The target is a plant serine/threonine-protein phosphatase 5, or the portion of it given here: MGDSSNSNVQKAEELKLRANDAFKANKFSQAVELYDQAIDLNGSNAVYWANRAFAHTKLEEYGSAVQDATKAIEIDPKYSKGYYRRGAAYLAMGKFKEALKDFQQVSGL

The starting binder is a nanobody of 123 residues: QVQLQESGGGLVQPGGSLRLSCAASGDFSKLLFIGWYRQAPGHQRELVAVKDSLPKQVYTESVKGRFTISRDNARKMVYLQMNSLKPEDTAVYYCNAFFLSDDDLADDIYNYWGQGTQVTVSS

Co-folded model of the target and the binder:
């Protein structure tokens, strides 16, 4: 039976939605904790990693943001949002060459 | 549906200046980034400059110090000021914008391109 894995996927999506709500309320540390839990239940969803990268960027935790965005890209190398999140973090760090390379990937060029 | 429309292209002599404008429709609260790409005949479209919602911007190396991107959210406009133009800047210049879907944290990023405006720098 695959019922526990289906329940974990559904629960991960619910946690992501709660994390998104916390993010919209500017509760970025809380959003990170909820994305952590979503990733624990479904670590193969690139969206969860990209969203946690964004929350880390809001917390000015740019190293963690790069790590999470890189994971999103590893999961889905055509996921434009992963490259955008990593590029934005690199830009905030002053790593302009790395940011430019990622932004070129966002355009699909 | 987002629509982008470029203007300000034309013929200019080396060393001259042009200012490109991009009028964008759409909800700028969902705008991730907006910028300029260019494509010369027989070449791939390349990024020129991009500006996201953060205060920083990035330029391709060949235009640094000569081109300036700016953004007016109230008028839904982005500009590219091009100074000290060279023949190698000759290209069709495209405005490009990425928007989120209905949710800032949604799965999708929507990519929009303008029709392009020709910049010709005669040697």
């Amino acid at each position: 039976m695959g019922d526990s894995s289906n329940s974990n996927v559904q629960k991960a999506e619910e946690l992501k939605l709660r994390a998104n709500d916390a993010f919209k309320a500017n509760k970025f540390s809380q959003a990170v904790e909820l994305y952590d839990q979503a990733i624990d239940l479904n670590g193969s969803n690139a969206v969860y990693w990209a969203n946690r990268a964004f929350a880390h960027t809001k917390l000015e935790e740019y190293g963690s943001a790069v790590q999470d965005a890189t994971k999103a890209i590893e999961i889905d190398p055509k996921y434009s949002k992963g490259y955008y999140r990593r590029g934005a973090a690199y830009l905030a760090m002053g790593k302009f060459k790395e940011a430019l390379k990622d932004f070129q990937q966002v355009s699909g060029l | 549906q987002v629509q982008l429309q470029e203007s300000g292209g034309g013929l200019v002599q080396p060393g001259g200046s042009l200012r490109l404008s991009c009028a964008a429709s759409g909800d700028f609260s969902k705008l991730l980034f907006i910028g300029w790409y260019r494509q010369a005949p027989g070449h791939q479209r390349e990024l020129v400059a991009v500006k996201d919602s953060l205060p920083k911007q990035v330029y391709t190396e060949s235009v640094k110090g000569r081109f300036t991107i700016s953004r007016d959210n109230a008028r839904k406009m982005v500009y590219l000021q091009m100074n000290s133009l060279k023949p190698e800047d000759t290209a069709v210049y495209y405005c490009n914008a990425f928007f989120l879907s209905d949710d800032d944290l949604a799965d999708d990023i929507y990519n929009y391109w303008g029709q392009g405006t020709q910049v010709t720098v005669s040697s």

Residues are numbered sequentially along each chain, not by an antibody scheme. The site is mostly helical. At the outset, the binder's CDR1, CDR2 and framework cover a largely hydrophobic face around the target's Tyr84, Leu91, Leu100, Phe103 and Val106, while CDR3 reaches a more polar region around the target's Asn20, Lys24 and Lys81. Every structure and binding effect below, however believable, is computed and has not been measured.

Each mutant is compared with the baseline, the best design up to that point. Edited residues always belong to the binder.

What happens with Ser53 to Lys and Asp103 to Lys?

Result: The prediction is about level with the baseline. Ser53, in CDR2, only grazes the target's Tyr84, and lysine finds no lasting partner there. Reversing the charge at CDR3 position 103 removes a salt bridge to the target's Lys24, which therefore seems dispensable in this pose. Neither edit is kept.

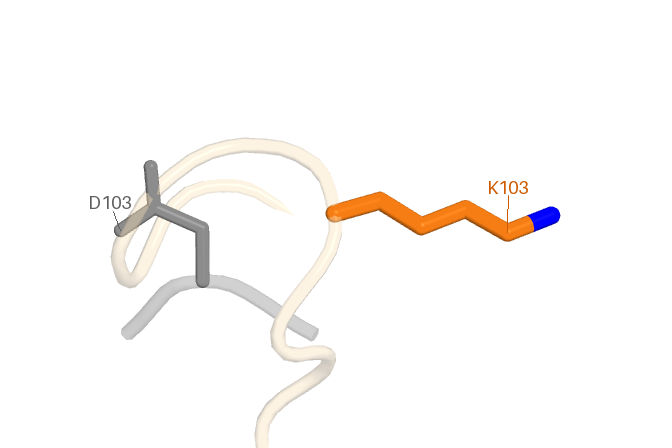
Asp103 to Lys, with the old binder laid onto the new pose, the old side chain gray and the new one orange; target residues, blue in these close-ups, are too distant to appear. The close-ups each come from a single predicted structure, whose polar contacts are dashed; the text counts only contacts that most of the models share.

How does Ser53 to Tyr fare?

Result: Predicted binding is essentially unchanged, and serine stays. The ring makes no steady contact with the target, suggesting that position 53 lies at the margin of the interface.

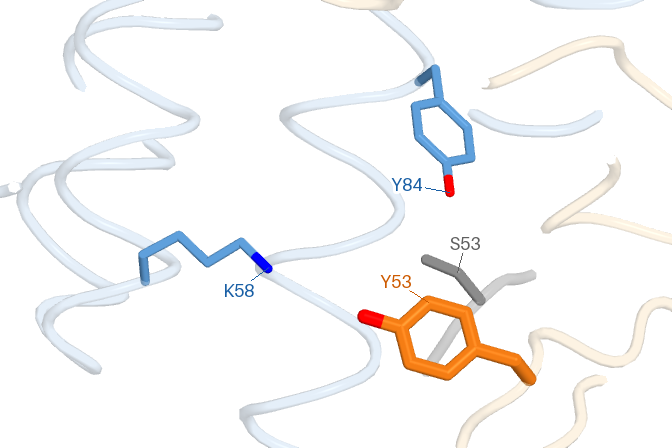
Ser53 to Tyr, with the target's Lys58 and Tyr84.

What about Val58 to Trp with Phe98 to Glu?

Result: The pair is predicted to impair binding and is dropped. In the baseline, Val58 of CDR2 rests on the target's Leu100 and Phe103, and Phe98 of CDR3 on the target's Val106 and Ser107. The mutant has no reliable pose. Crowding by tryptophan or a charge against a nonpolar surface could each be responsible.

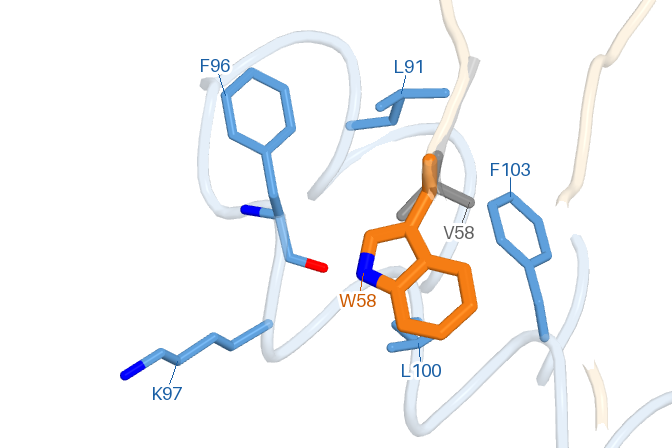
Val58 to Trp, laid onto the earlier pose, with the target's Leu91, Phe96, Leu100 and Phe103.

What does Leu105 to Met do?

Result: It is a predicted tie, so leucine remains. This CDR3 leucine nestles among the target's Asn20, Phe23, Asn51 and Phe54, with a backbone hydrogen bond to the target's Lys81. Methionine holds none of these steadily, and the neighbouring salt bridge from the binder's Asp103 goes too. The contacts do not explain why this costs so little.

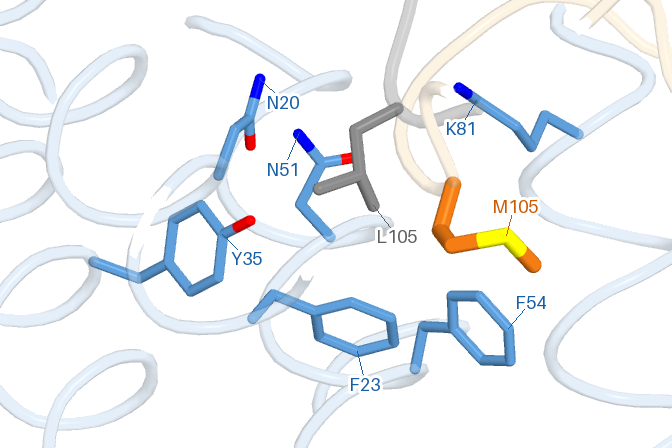
Leu105 to Met, with the target's Asn20, Phe23, Asn51, Phe54 and Lys81.

How do Phe33 to Tyr and Ser53 to Gln compare?

Result: The mutant is on a par by the score and is not adopted. Phe33, in CDR1, lies against the target's Tyr84, Phe103 and Val106. Tyrosine loses Val106 but keeps the aromatic partners, which may be enough. Gln53 stays free of the target.

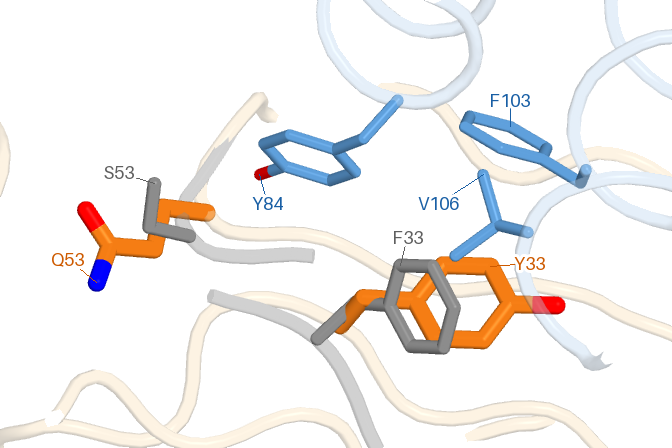
Phe33 to Tyr and Ser53 to Gln, with the target's Tyr84, Phe103 and Val106.

And Phe33 to Arg?

Result: This edit is predicted to weaken binding, and phenylalanine stays. The ring's packing on the target's Tyr84, Phe103 and Val106 gives way to an uncertain pose. A charged side chain probably suits this hydrophobic patch poorly.

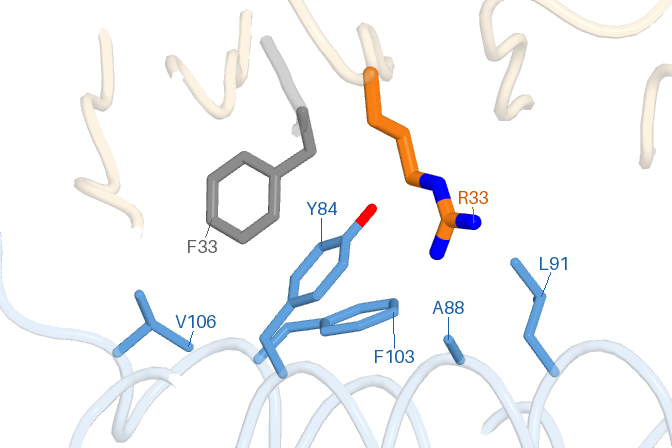
Phe33 to Arg, with the target's Tyr84, Phe103 and Val106.

What follows from Leu105 to Tyr?

Result: The mutant comes out ahead in the prediction and becomes the baseline. Of leucine's partners on the target, tyrosine keeps only Asn20, and the pose shifts. The binder's Ala106 now meets the target's Phe23 and forms a backbone hydrogen bond to its Arg85. The binder's Asp103 trades its salt bridge with the target's Lys24 for a backbone hydrogen bond. The benefit may come from reseating the loop more than from the ring itself.

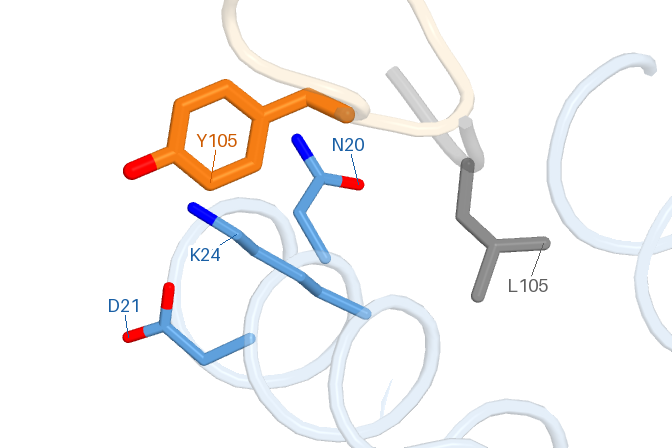
Leu105 to Tyr, with the old binder laid onto the new pose beside the target's Asn20, Asp21 and Lys24.

What is the effect of Phe98 to Met with Ile109 to Trp?

Result: No real change is predicted, and the baseline stands. Phe98 now touches the target's Tyr84 and Val106, while methionine retains just Tyr84. Farther along CDR3, Trp109 adds the target's Ser80 to isoleucine's partners, Lys81 and Tyr84. The two changes may offset each other.

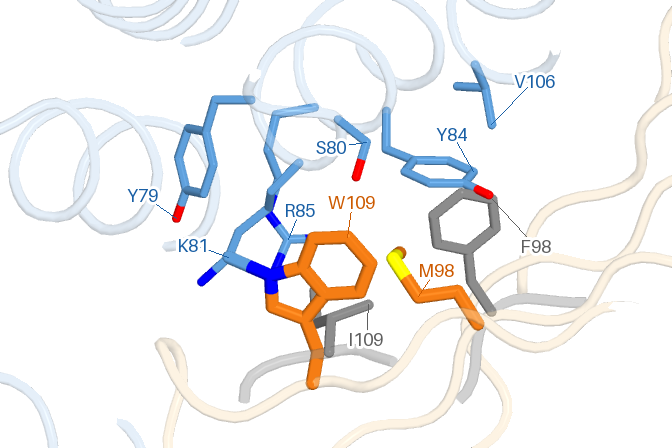
Phe98 to Met and Ile109 to Trp, with the target's Ser80, Lys81, Tyr84 and Val106.

Where does Val58 to Leu lead?

Result: It comes out even in the prediction and is set aside. Valine and leucine both touch the target's Leu91, Phe96 and Leu100, so the extra carbon reaches nothing new.

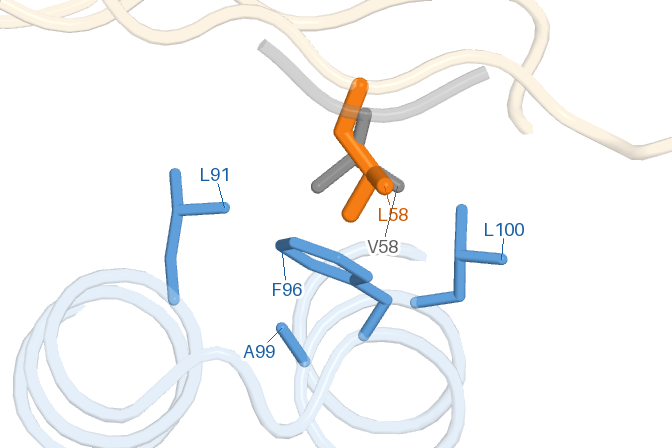
Val58 to Leu, with the target's Leu91, Phe96 and Leu100.

How does Val50 to Arg turn out?

Result: It brings a large predicted loss and is discarded. Val50, in CDR2, sits against the target's Phe103, and with arginine no dependable pose emerges. There is probably neither room for so long a side chain nor a partner for its charge.

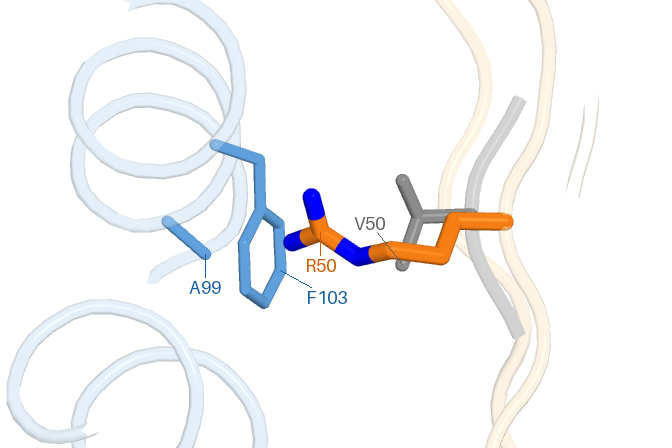
Val50 to Arg, laid onto the earlier pose, with the target's Ala99 and Phe103.

What comes of Phe98 to Val and Leu100 to Asp?

Result: Together they are predicted to improve binding, and both enter the baseline. Val98 keeps the target's Val106 but releases its Tyr84. The binder's Leu100, in CDR3, has no steady contact, whereas aspartate forms a salt bridge with the target's Lys81. The pose shifts, and the framework's Tyr37 regains a hydrogen bond to the target's Ser107. The new charge pair is a plausible cause, but neither edit is tested alone.

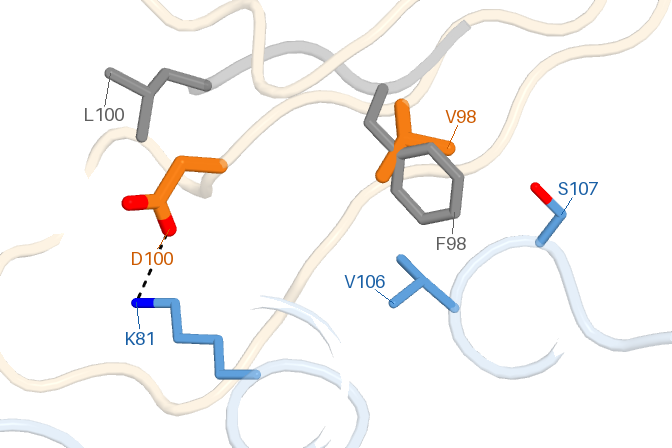
Phe98 to Val and Leu100 to Asp, with the old binder laid onto the new pose beside the target's Lys81, Val106 and Ser107.

What about Asn111 to Tyr?

Result: The mutant is inferior by the score, so asparagine stays. Asn111, late in CDR3, lies on the target's Ser107 and hydrogen-bonds to its backbone. Tyrosine merely brushes that stretch. New framework hydrogen bonds to the target's Phe103 and Gln104 apparently do not make up for the lost close fit.

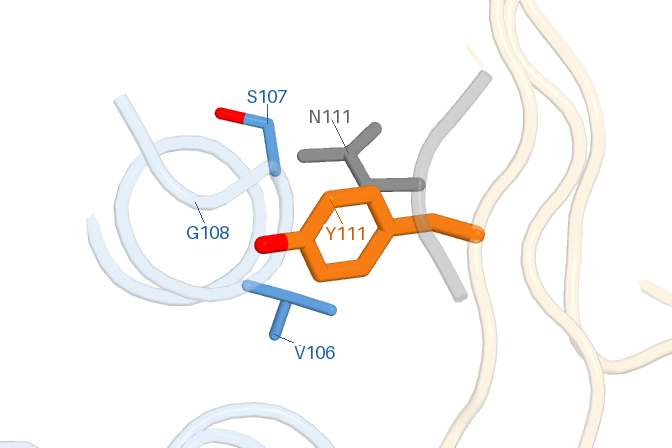
Asn111 to Tyr, with the target's Val106, Ser107 and Gly108.

How does Val58 to Ala compare?

Result: This is a predicted gain, and alanine is carried forward. It gives up the target's Phe103 while keeping its Phe96 and Leu100. The binder's Val50 now also reaches the target's Leu100, and the binder's Asp107 forms a salt bridge with the target's Lys81. The smaller side chain may let the surfaces settle together.

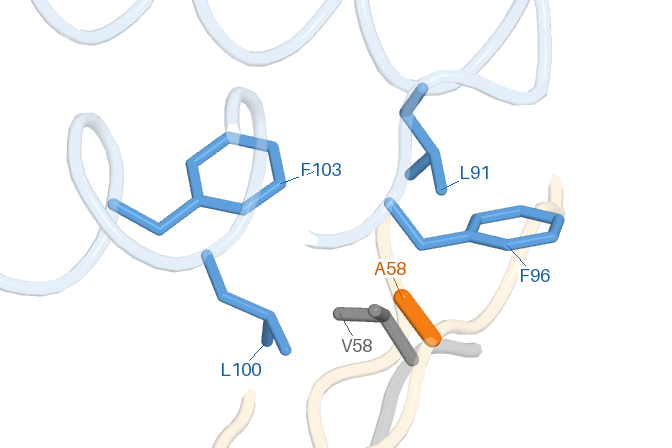
Val58 to Ala, with the target's Phe96, Leu100 and Phe103.

What happens with Leu32 to Trp and Phe33 to Arg?

Result: The mutant comes out far behind in the prediction and is dropped. Trp32 loses leucine's packing on the target's Tyr84. Arg33 hydrogen-bonds to that tyrosine and touches the target's Phe103, but misses its Val106. The pose moves, pulling the framework's Tyr37 from the target's Ser107 and Leu109. Arginine is already unfavorable alone, so tryptophan's share is unclear.

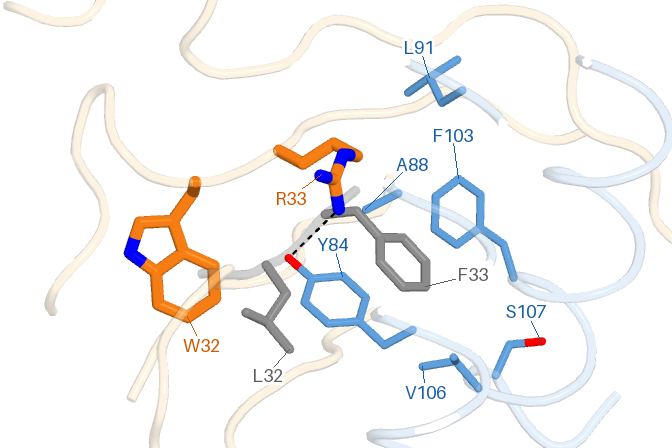
Leu32 to Trp and Phe33 to Arg, with the target's Tyr84, Phe103, Val106 and Ser107.

What does Gln57 to Thr do?

Result: It leaves predicted binding much as it is, and glutamine remains. Either residue at this CDR2 position only skims the target's Leu91 and Phe96, so little seems to depend on it.

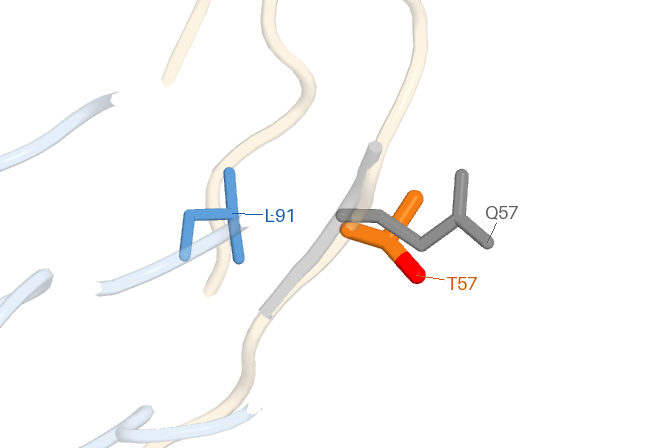
Gln57 to Thr, with the target's Leu91.

How do Leu32 to Val and Asp104 to Arg fare?

Result: They are predicted to weaken binding greatly, and neither is kept. The shorter Val32 loses the target's Tyr84. Asp104, in CDR3, has a salt bridge to the target's Lys24, hydrogen bonds to its Asn20 and Lys16, and packing on its Leu17. Arginine makes only glancing contact, and the pose shifts. Repulsion from the lysines is plausible, though the CDR1 edit may matter as much.

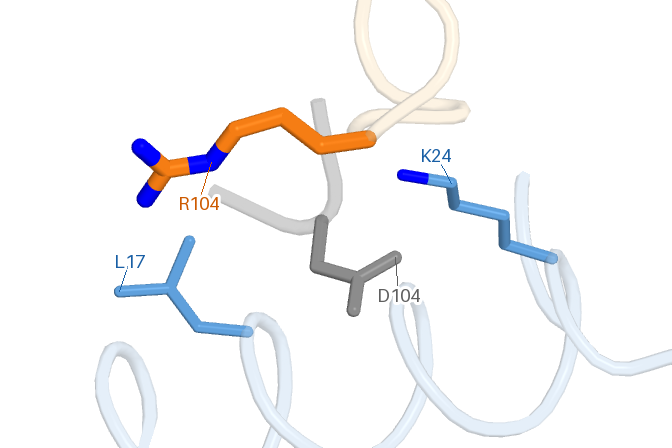
Asp104 to Arg, with the old binder laid onto the new pose beside the target's Leu17 and Lys24.

What is the outcome of Phe33 to Val with Val98 to Gln?

Result: The pair is predicted to impair binding, so the baseline holds. Val33 keeps the target's Tyr84 and Phe103 but not its Val106. Gln98 makes more contact than valine, packing on the target's Val106 and hydrogen-bonding to its Phe103 backbone, while the binder's Asn96 loses a hydrogen bond to the target's Ser107. The missing ring may outweigh the additions, but the edits cannot be separated.

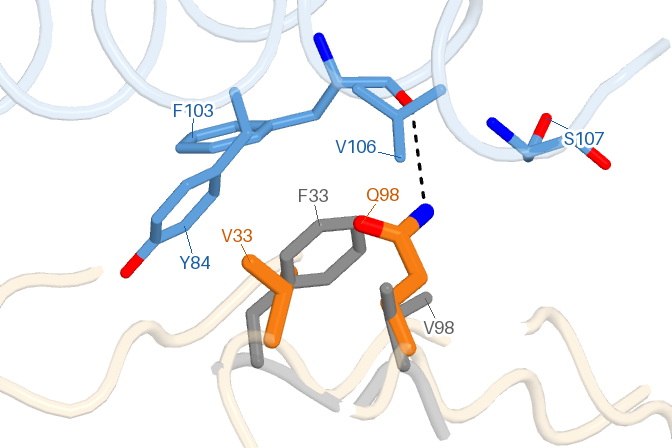
Phe33 to Val and Val98 to Gln, with the target's Tyr84, Phe103, Val106 and Ser107.

What follows from Lys56 to Arg and Tyr105 to Leu?

Result: The mutant is superior by the score and becomes the baseline. In CDR2, Arg56 adds the target's Ala92 to lysine's contact with Leu91. Tyr105 by now touches only the target's Leu17, whereas the restored leucine settles among its Asn20, Phe23, Lys24, Asn51 and Phe54. The binder's Asp103 recovers its salt bridge to the target's Lys24, although the binder's Asp107 loses its bridge to the target's Lys81. Either edit could drive the gain, and the preference at position 105 may depend on the surrounding sequence.

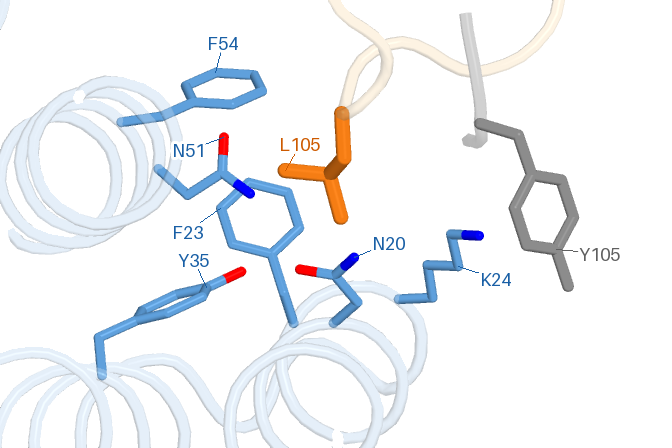
Tyr105 to Leu, with the old binder laid onto the new pose beside the target's Asn20, Phe23, Lys24, Asn51 and Phe54.

And Ala106 to Asp with Asn111 to Val?

Result: The prediction shows neither gain nor loss, and the edits are not adopted. Asp106 exchanges alanine's backbone hydrogen bond to the target's Lys81 for a salt bridge to its Lys16 and hydrogen bonds to its Asn20 and Asn51. Val111 packs on the target's Val106 and Ser107 but lacks asparagine's hydrogen bond, now made to the Val106 backbone. The binder's Asp107 also leaves the target's Tyr79, so the changes may cancel.

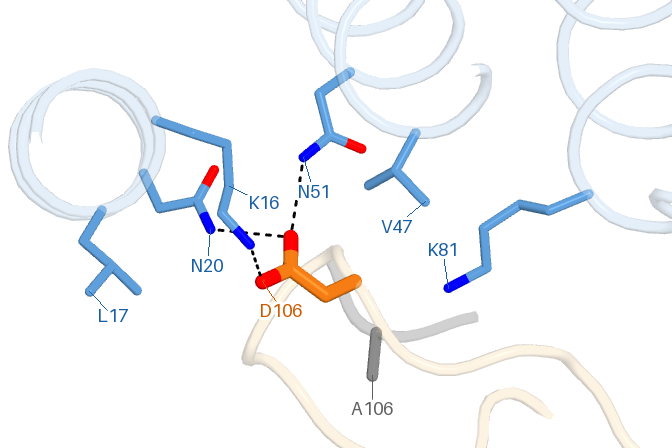
Ala106 to Asp, with the target's Lys16, Asn20, Asn51 and Lys81.

The best design overall carries Lys56 to Arg, Val58 to Ala, Phe98 to Val and Leu100 to Asp, with position 105 back at leucine. It comes out far ahead of the start in the prediction, with a confidently modelled interface.

Its sequence is: QVQLQESGGGLVQPGGSLRLSCAASGDFSKLLFIGWYRQAPGHQRELVAVKDSLPRQAYTESVKGRFTISRDNARKMVYLQMNSLKPEDTAVYYCNAVFDSDDDLADDIYNYWGQGTQVTVSS

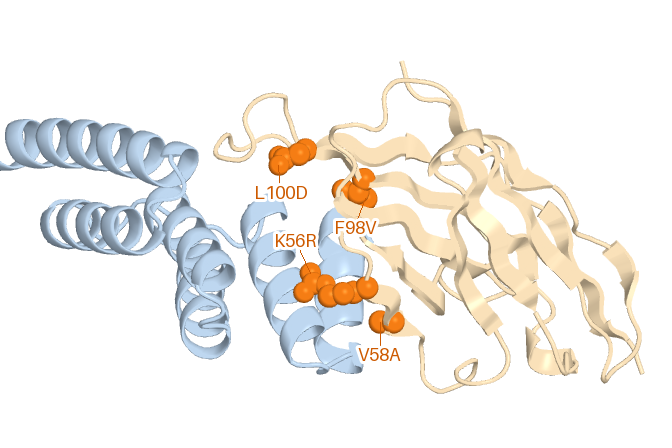
The final complex, with the target pale blue, the binder pale orange and side chains that differ from the start as orange spheres.

On the target's hydrophobic face, around Tyr84, Phe96, Leu100 and Phe103, the predictions favor a binder with an aromatic ring at 33, valine at 50 and a small alanine at 58. Leu32 seems worth keeping, though it is never edited alone. Beside this face, the binder's Tyr37, Asn96 and Asn111 supply hydrogen bonds around the target's Val106 and Ser107.

In the polar region, the favored CDR3 is acidic, with Asp100 paired to the target's Lys81 and Asp103 to its Lys24, while Asp104 and Leu105 lie by the target's Phe54. The binder's Val98, Asp100, Arg56 and restored Leu105 all arrive in paired edits, so their individual worth is uncertain.

The predictions argue against arginine at binder positions 33 and 50 and tyrosine at 111, and more tentatively against tryptophan at 58, glutamate at 98 and arginine at 104. The edits tried at 53 and 57 offer no predicted benefit.